Side chain substitutions in a minibinder for an actinomycete protein

The target is a protein from Actinomycetes annotated as containing a putative pyridoxamine 5'-phosphate oxidase domain, and the sequence here may cover just one domain. Its site spans strands, helices and loops, with arginines and aspartates lying beside a group of aromatic side chains.

Target sequence: MYEPGSTPTSERAADMTLSAEDTAFIEKNPTAAMITLAADGPTKAARVIVAILGGRLWSAGTVDRARTRRLLRDPRSTLFVFEQGHGYRSLETTVTILDGPAGTDANVRLFRKIRGRPAGPIEFFGTEYDEEAFRSAMIADGRIVYEFNVLRSSGVDHVLTEAPTLDARSQHRS

The starting design is a helical minibinder of 76 residues: SEKRKKIAEEIISLLKEHLTPEEVKEILAEAKAATVAEDGGDGEVSPQILKNVAKSFVKKNYGADNELVKLLKKIV

Here is the predicted structure of the unmutated complex.
Amino acid sequence: MYEPGSTPTSERAADMTLSAEDTAFIEKNPTAAMITLAADGPTKAARVIVAILGGRLWSAGTVDRARTRRLLRDPRSTLFVFEQGHGYRSLETTVTILDGPAGTDANVRLFRKIRGRPAGPIEFFGTEYDEEAFRSAMIADGRIVYEFNVLRSSGVDHVLTEAPTLDARSQHRS
Amino acid sequence: SEKRKKIAEEIISLLKEHLTPEEVKEILAEAKAATVAEDGGDGEVSPQILKNVAKSFVKKNYGADNELVKLLKKIV
């Protein structure tokens, strides 16, 4: 599918992972709907936070969540990322689950990125850990990382058509 | 999931023994919101997030040397 105005004029942008424009959009708007496929037909959506680390698109998870089981059976996942304005991205992906030592390494890097602290102690919900203690806590919590392998990106940056942001206001504030 | 659910229940039981119902409700709500923000909207509370939210609440309201902080640290 050809998307004028949202990528450079190259058709390789449709075949590639994240373009610079997609990366900037996602970094500015890291809240996503993560859509996975149930075995009996329906799609399931969850709200997640995504981050980009070295061109890789990641989100945190745990081994015991239903969406992790769905991904082990069927790794397809769509991420829908949007701003309060009219821009959005729909990212068709497959997910690699980073678990074991790779998952623990990924969690260290992910939380350092999310917290903006590339070195030193890692803060996890009000508790500061040295890195070794953080790794132990991630293991104890069964934490993994979803790595999204983007197959196709579509979307727009700004359209004149107003999309109401009031749908967010119909939900309880955190 | 059953083991993590049991750990979360142990934490909640400990909180109920030491805190008011209103304080426990506040901690659970914060831990649930934090879990959803980190892990997405499945609704299950993370035992590690719950433990840390509870410790932060107790340190803030009752001081870092409070016995409940020490008890929470013992829960794996």

All structures and binding effects described here are computed, and none is measured. Each round changes the parent, meaning the best design so far, and is compared with it.

Round 1 puts aspartate in place of Asn52, in the binder's third helix. The asparagine rests against target Phe125 and Thr127 and hydrogen bonds to Thr127, Tyr129 and the backbone of Phe124. Binding is expected to decrease relative to the parent. The variant cannot be placed reliably on the target, but a plausible reason is that a charge is costly to shield from water beside these aromatic rings.

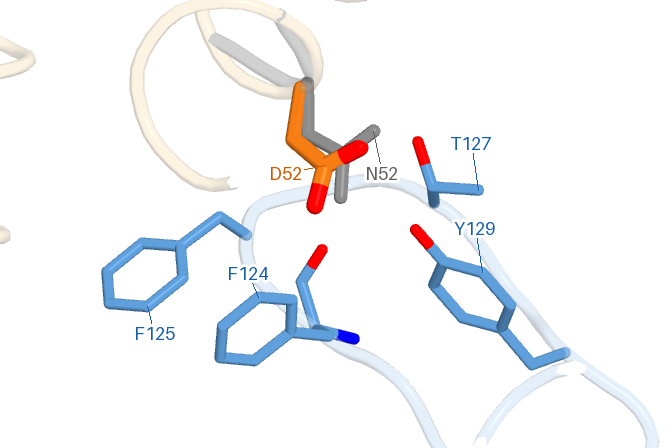
Aspartate (orange) in place of Asn52 (gray), overlaid on the parent's pose, with target Phe124, Phe125, Thr127 and Tyr129 in blue. These views use one predicted model apiece and draw its polar contacts as dashes; the text goes by what most predictions agree on, which may be fewer bonds.

Round 2 combines glutamate in place of Arg4, arginine in place of Glu44 and leucine in place of binder Ile49. Arg4, in the first helix, forms salt bridges with target Asp64 and Asp141. The loop backbone at Glu44 hydrogen bonds to target Arg65, and Ile49, in the third helix, lies against target Phe124 and Phe125. With these installed, the design is predicted to be an inferior binder. Its pose is uncertain. Glutamate may repel the target's aspartates, though no single substitution can be blamed.

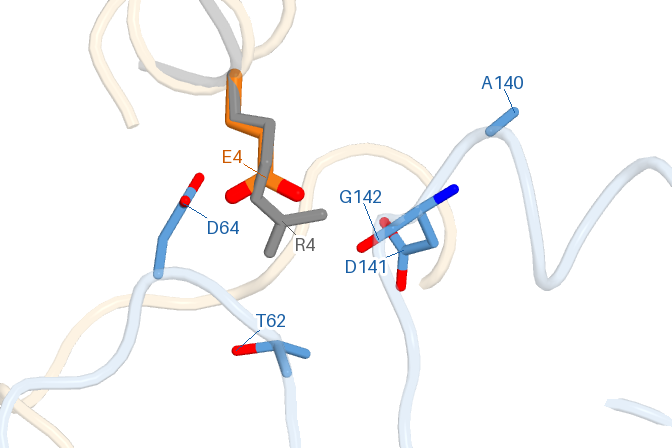
Glutamate in place of Arg4, overlaid on the parent's pose, near target Asp64 and Asp141.

Round 3 tries glutamine in place of Asp39, a second-helix residue that makes salt bridges with target Arg65 and Arg143. The substitution is expected to lower affinity. No dependable pose emerges, but a neutral amide is probably a poor stand-in for a carboxylate between arginines.

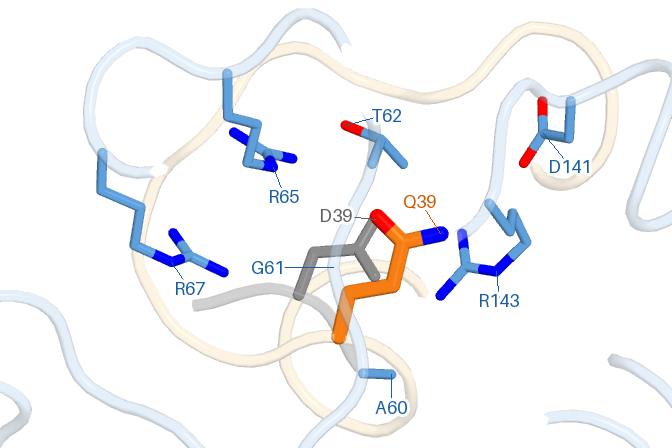
Glutamine in place of Asp39, overlaid on the parent's pose, with target Arg65, Arg67 and Arg143.

Round 4 brings arginine in place of Ser1, histidine in place of Arg4 and tryptophan in place of Asp42. The backbone of Ser1 hydrogen bonds to target Asp64, Arg4 pairs with the target's aspartates, and Asp42, in the loop after the second helix, pairs with target Arg65 and Arg67. Binding is expected to fall below the parent's. The new contacts are unclear. Lost charge pairs and tryptophan's bulk could both contribute.

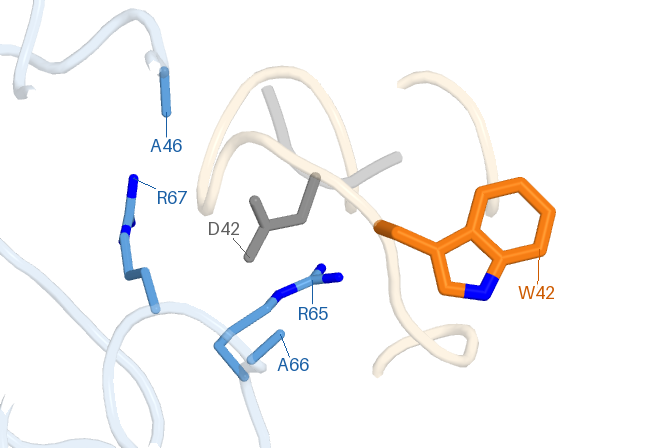
Tryptophan in place of Asp42, beside target Arg65, Ala66 and Arg67.

Round 5 puts serine in place of Asn52, the hydrogen bonding partner of target Phe124, Thr127 and Tyr129. The result is predicted to be a roughly equivalent binder, and the parent stays. Serine touches Phe124, keeps the bond to Tyr129 and bonds to Thr127 through its backbone, while binder Ser56 picks up target Gly126. A small, neutral polar group seems to be enough here.

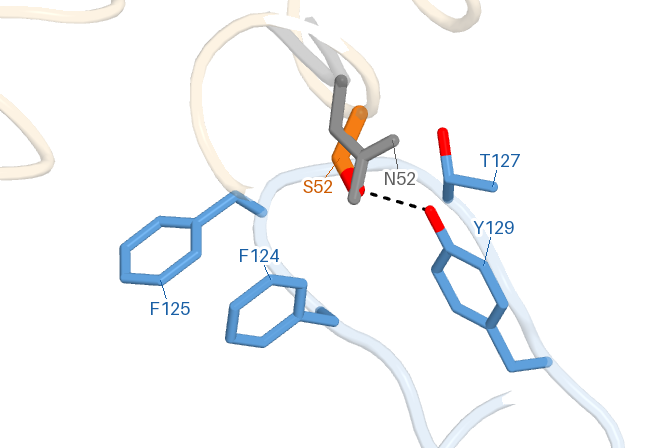
Serine in place of Asn52, with target Phe124, Thr127 and Tyr129.

Round 6 tests arginine in place of Lys55, which only grazes target Thr127 from the third helix. This is expected to leave affinity about intact, and it is not kept. The variant's placement is doubtful, but exchanging positive residues at the rim plausibly changes little.

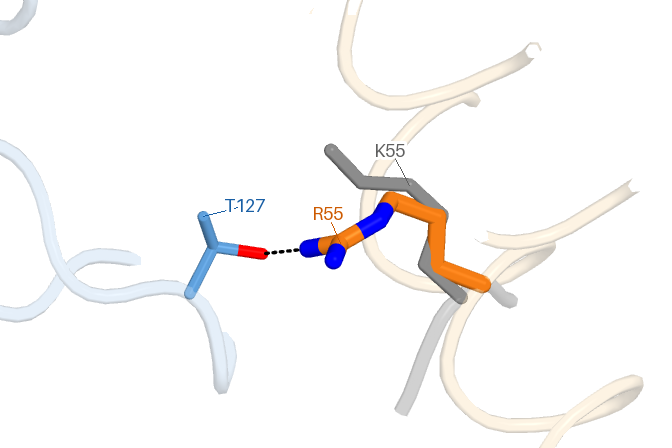
Arginine in place of Lys55, near target Thr127.

Round 7 puts valine in place of Ala37, a second-helix residue in light contact with target Arg47 and Ile49. Binding is expected to decrease relative to the parent. There is no trustworthy pose to explain why, although valine's branched side chain generally suits a helix less well than alanine's methyl group.

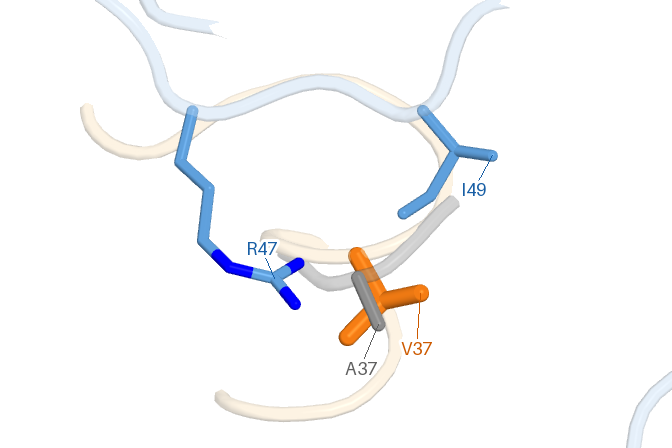
Valine in place of Ala37, beside target Arg47 and Ile49.

Round 8 tries lysine in place of Arg4, the partner of target Asp64 and Asp141. With lysine installed, the design is predicted to bind about equally well, so arginine stays. Lysine keeps the salt bridge to Asp64 and still touches Asp141 and bonds to its backbone, without pairing with its charge. A positive charge near Asp64 may be what matters most.

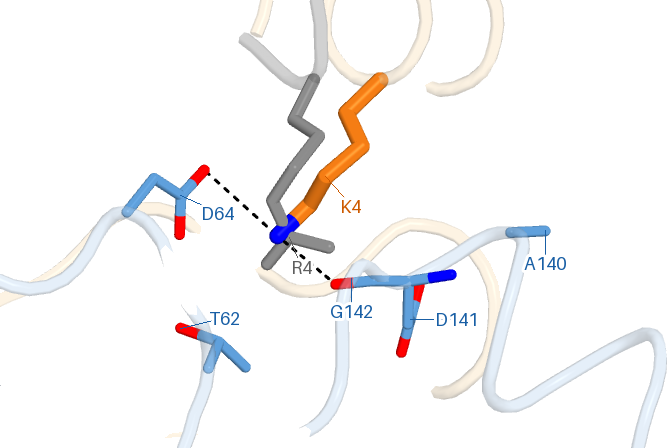
Lysine in place of Arg4, with target Asp64 and Asp141.

Round 9 puts proline in place of Glu44, the loop residue whose backbone hydrogen bonds to target Arg65. The substitution is expected to raise affinity, and this variant becomes the parent. Proline keeps that bond and settles against target Asp64, though binder Arg4 loses its salt bridge to target Asp141. The ring probably stiffens the loop while removing a negative charge near Asp64.

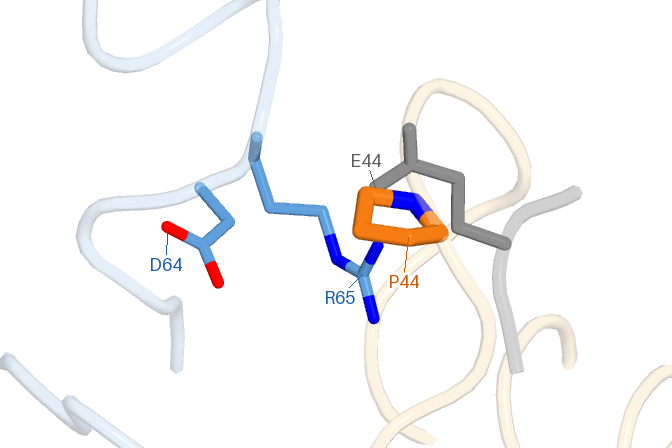
Proline in place of Glu44, beside target Asp64 and Arg65.

Round 10 tests aspartate in place of Arg4, which now pairs with target Asp64 and leans on Asp141 and Gly142. Binding is expected to drop far below the parent's. The complex cannot be modelled with confidence, but like charges likely repel here, which fits the tolerance for lysine.

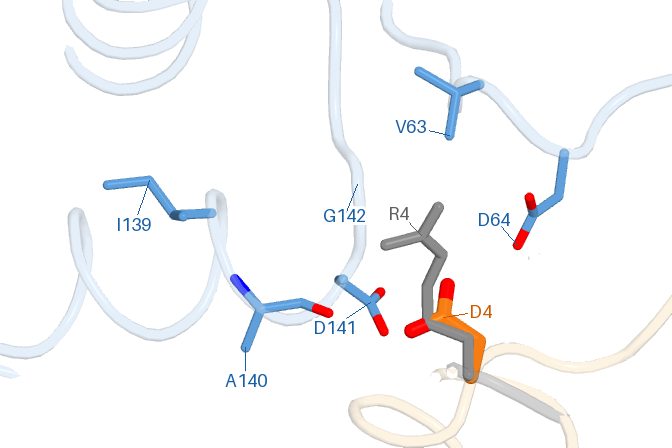
Aspartate in place of Arg4, overlaid on the parent's pose, with target Asp64, Asp141 and Gly142.

Round 11 puts aspartate in place of Pro44, which touches target Asp64 and bonds to Arg65. This is predicted to make an inferior binder, so proline stays. The backbone bond survives, but the contact with Asp64 goes. Binder Arg4 regains its bridge to target Asp141 while approaching the like charge of Arg65. As with glutamate, a flexible acid seems to suit this spot less well than proline.

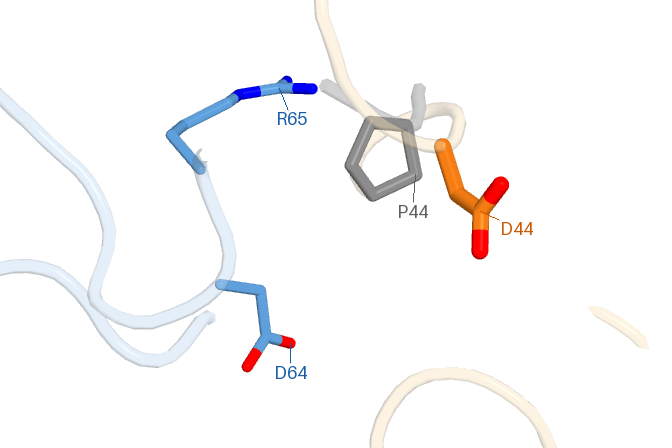
Aspartate in place of Pro44, beside target Asp64 and Arg65.

Round 12 tries aspartate in place of Glu38, which lies against target Phe111 and Phe125 from the second helix. Affinity is expected to remain about the same, and the parent is unchanged. The shorter acid leaves Phe111 and pairs with target Arg143, while binder Asp39 loses its own bridge to that arginine. Along with shifts in the neighbouring loop, the gains and losses appear to cancel.

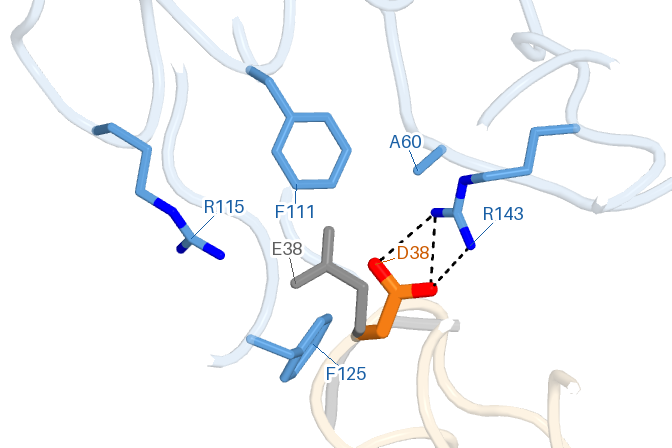
Aspartate in place of Glu38, with target Phe111, Phe125 and Arg143.

Round 13 puts valine in place of Asn52, still hydrogen bonded to target Thr127, Tyr129 and the Phe124 backbone. Binding is expected to decrease sharply relative to the parent. The pose is unresolved, but valine's side chain cannot hydrogen bond as asparagine's and serine's do, which may leave the target's polar groups without partners.

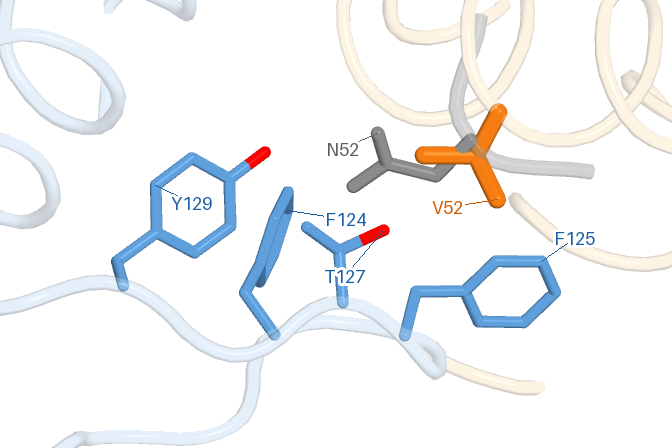
Valine in place of Asn52, with target Phe124, Thr127 and Tyr129.

Round 14 tests methionine in place of Asp42. In this parent, the aspartate nestles along target Arg65, Ala66 and Arg67, bonding to their stretch of backbone and forming a salt bridge with Arg67. With methionine installed, the design is predicted to be a far poorer binder. No reliable arrangement is found, but a long nonpolar chain probably sits badly against this positively charged surface.

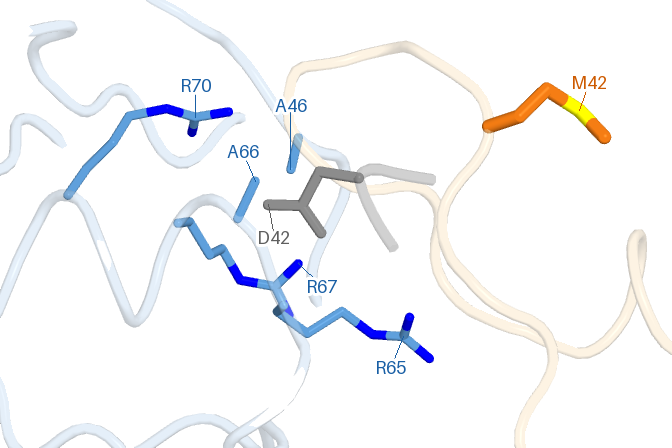
Methionine in place of Asp42, overlaid on the parent's pose, with target Arg65, Ala66 and Arg67.

Round 15 puts phenylalanine in place of Glu38, the neighbour of target Phe111 and Phe125. The substitution is expected to raise affinity greatly, and it joins Pro44 in the new parent. The ring touches both phenylalanines and also reaches target Ala60 and Arg143. Target Arg65 loses its salt bridge with binder Asp39 but gains a bond to the backbone of binder Gly40. An aromatic ring likely fills this largely nonpolar pocket better than either acid.

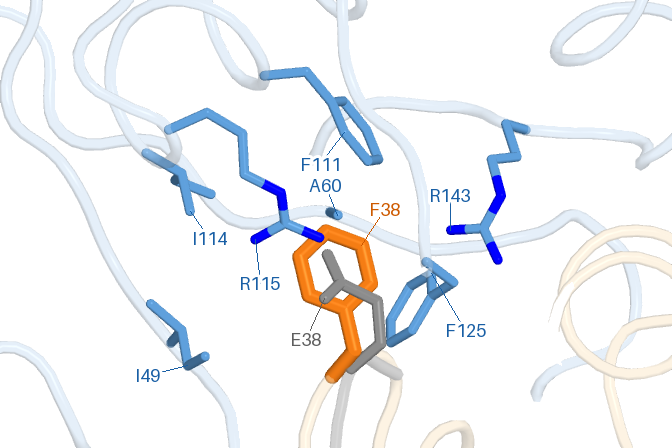
Phenylalanine in place of Glu38, among target Ala60, Phe111, Phe125 and Arg143.

Round 16 combines aspartate in place of Ala37, isoleucine in place of Gln48 and proline in place of binder Ile49. The Ala37 backbone bonds to target Arg47. In the third helix, Gln48 touches target Ala137 and Asp141, and Ile49 meets target Phe124 and Phe125. Binding is expected to increase relative to the parent, and all three are kept. Asp37 forms a salt bridge with Arg47 and a backbone hydrogen bond with the target's Ile49. Ile48 lies against target Phe124, Ala140 and Asp141, Pro49 keeps the aromatic contacts, and binder Asp39 regains its bridge to target Arg65. Charge pairing and nonpolar contact may both help, but their shares cannot be separated.

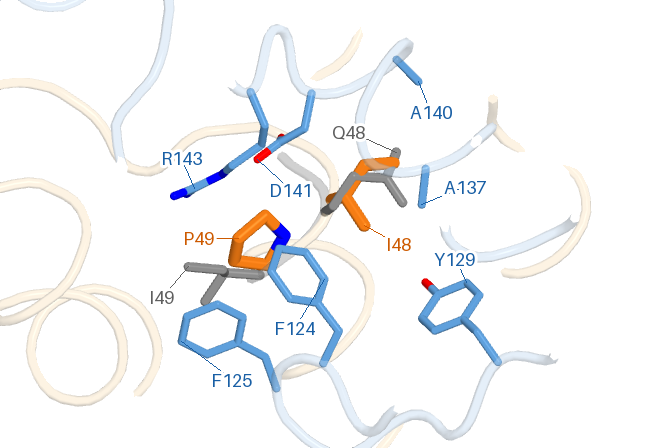
Isoleucine in place of Gln48 and proline in place of binder Ile49, with target Phe124, Phe125, Ala140 and Asp141.

The best design overall carries Asp37, Phe38, Pro44, Ile48 and Pro49, and is predicted to bind far better than the start, with a confidently modelled interface.

Its sequence: SEKRKKIAEEIISLLKEHLTPEEVKEILAEAKAATVDFDGGDGPVSPIPLKNVAKSFVKKNYGADNELVKLLKKIV

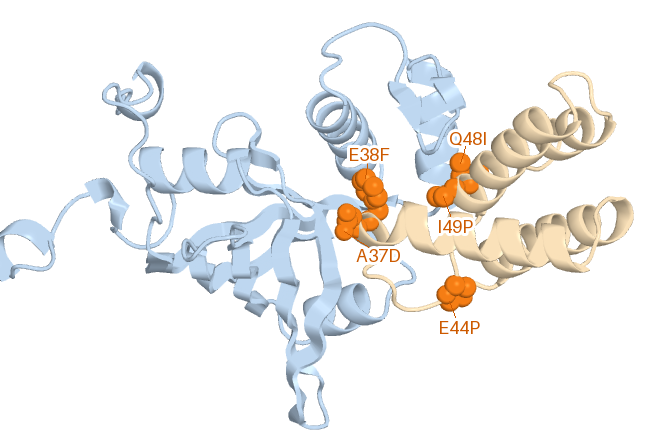
The whole final complex, with the target pale blue, the binder pale orange and side chains that differ from the start as orange spheres.

Against this target, the predictions favor a binder that covers the aromatic patch and complements the charges around it. The clearest single gains come from an aromatic ring at binder position 38, against target Phe111 and Phe125, and proline at loop position 44. Aspartate at 37, isoleucine at 48 and proline at 49 are supported only as a set.

The predictions also favor arginine or lysine at binder position 4, facing target Asp64, acids at 39 and 42 near the target's arginines, and asparagine or serine at 52, within reach of target Tyr129. They argue against acids at 4, 44 or 52, valine at 37 or 52, and giving up the negative charge at 39 or 42.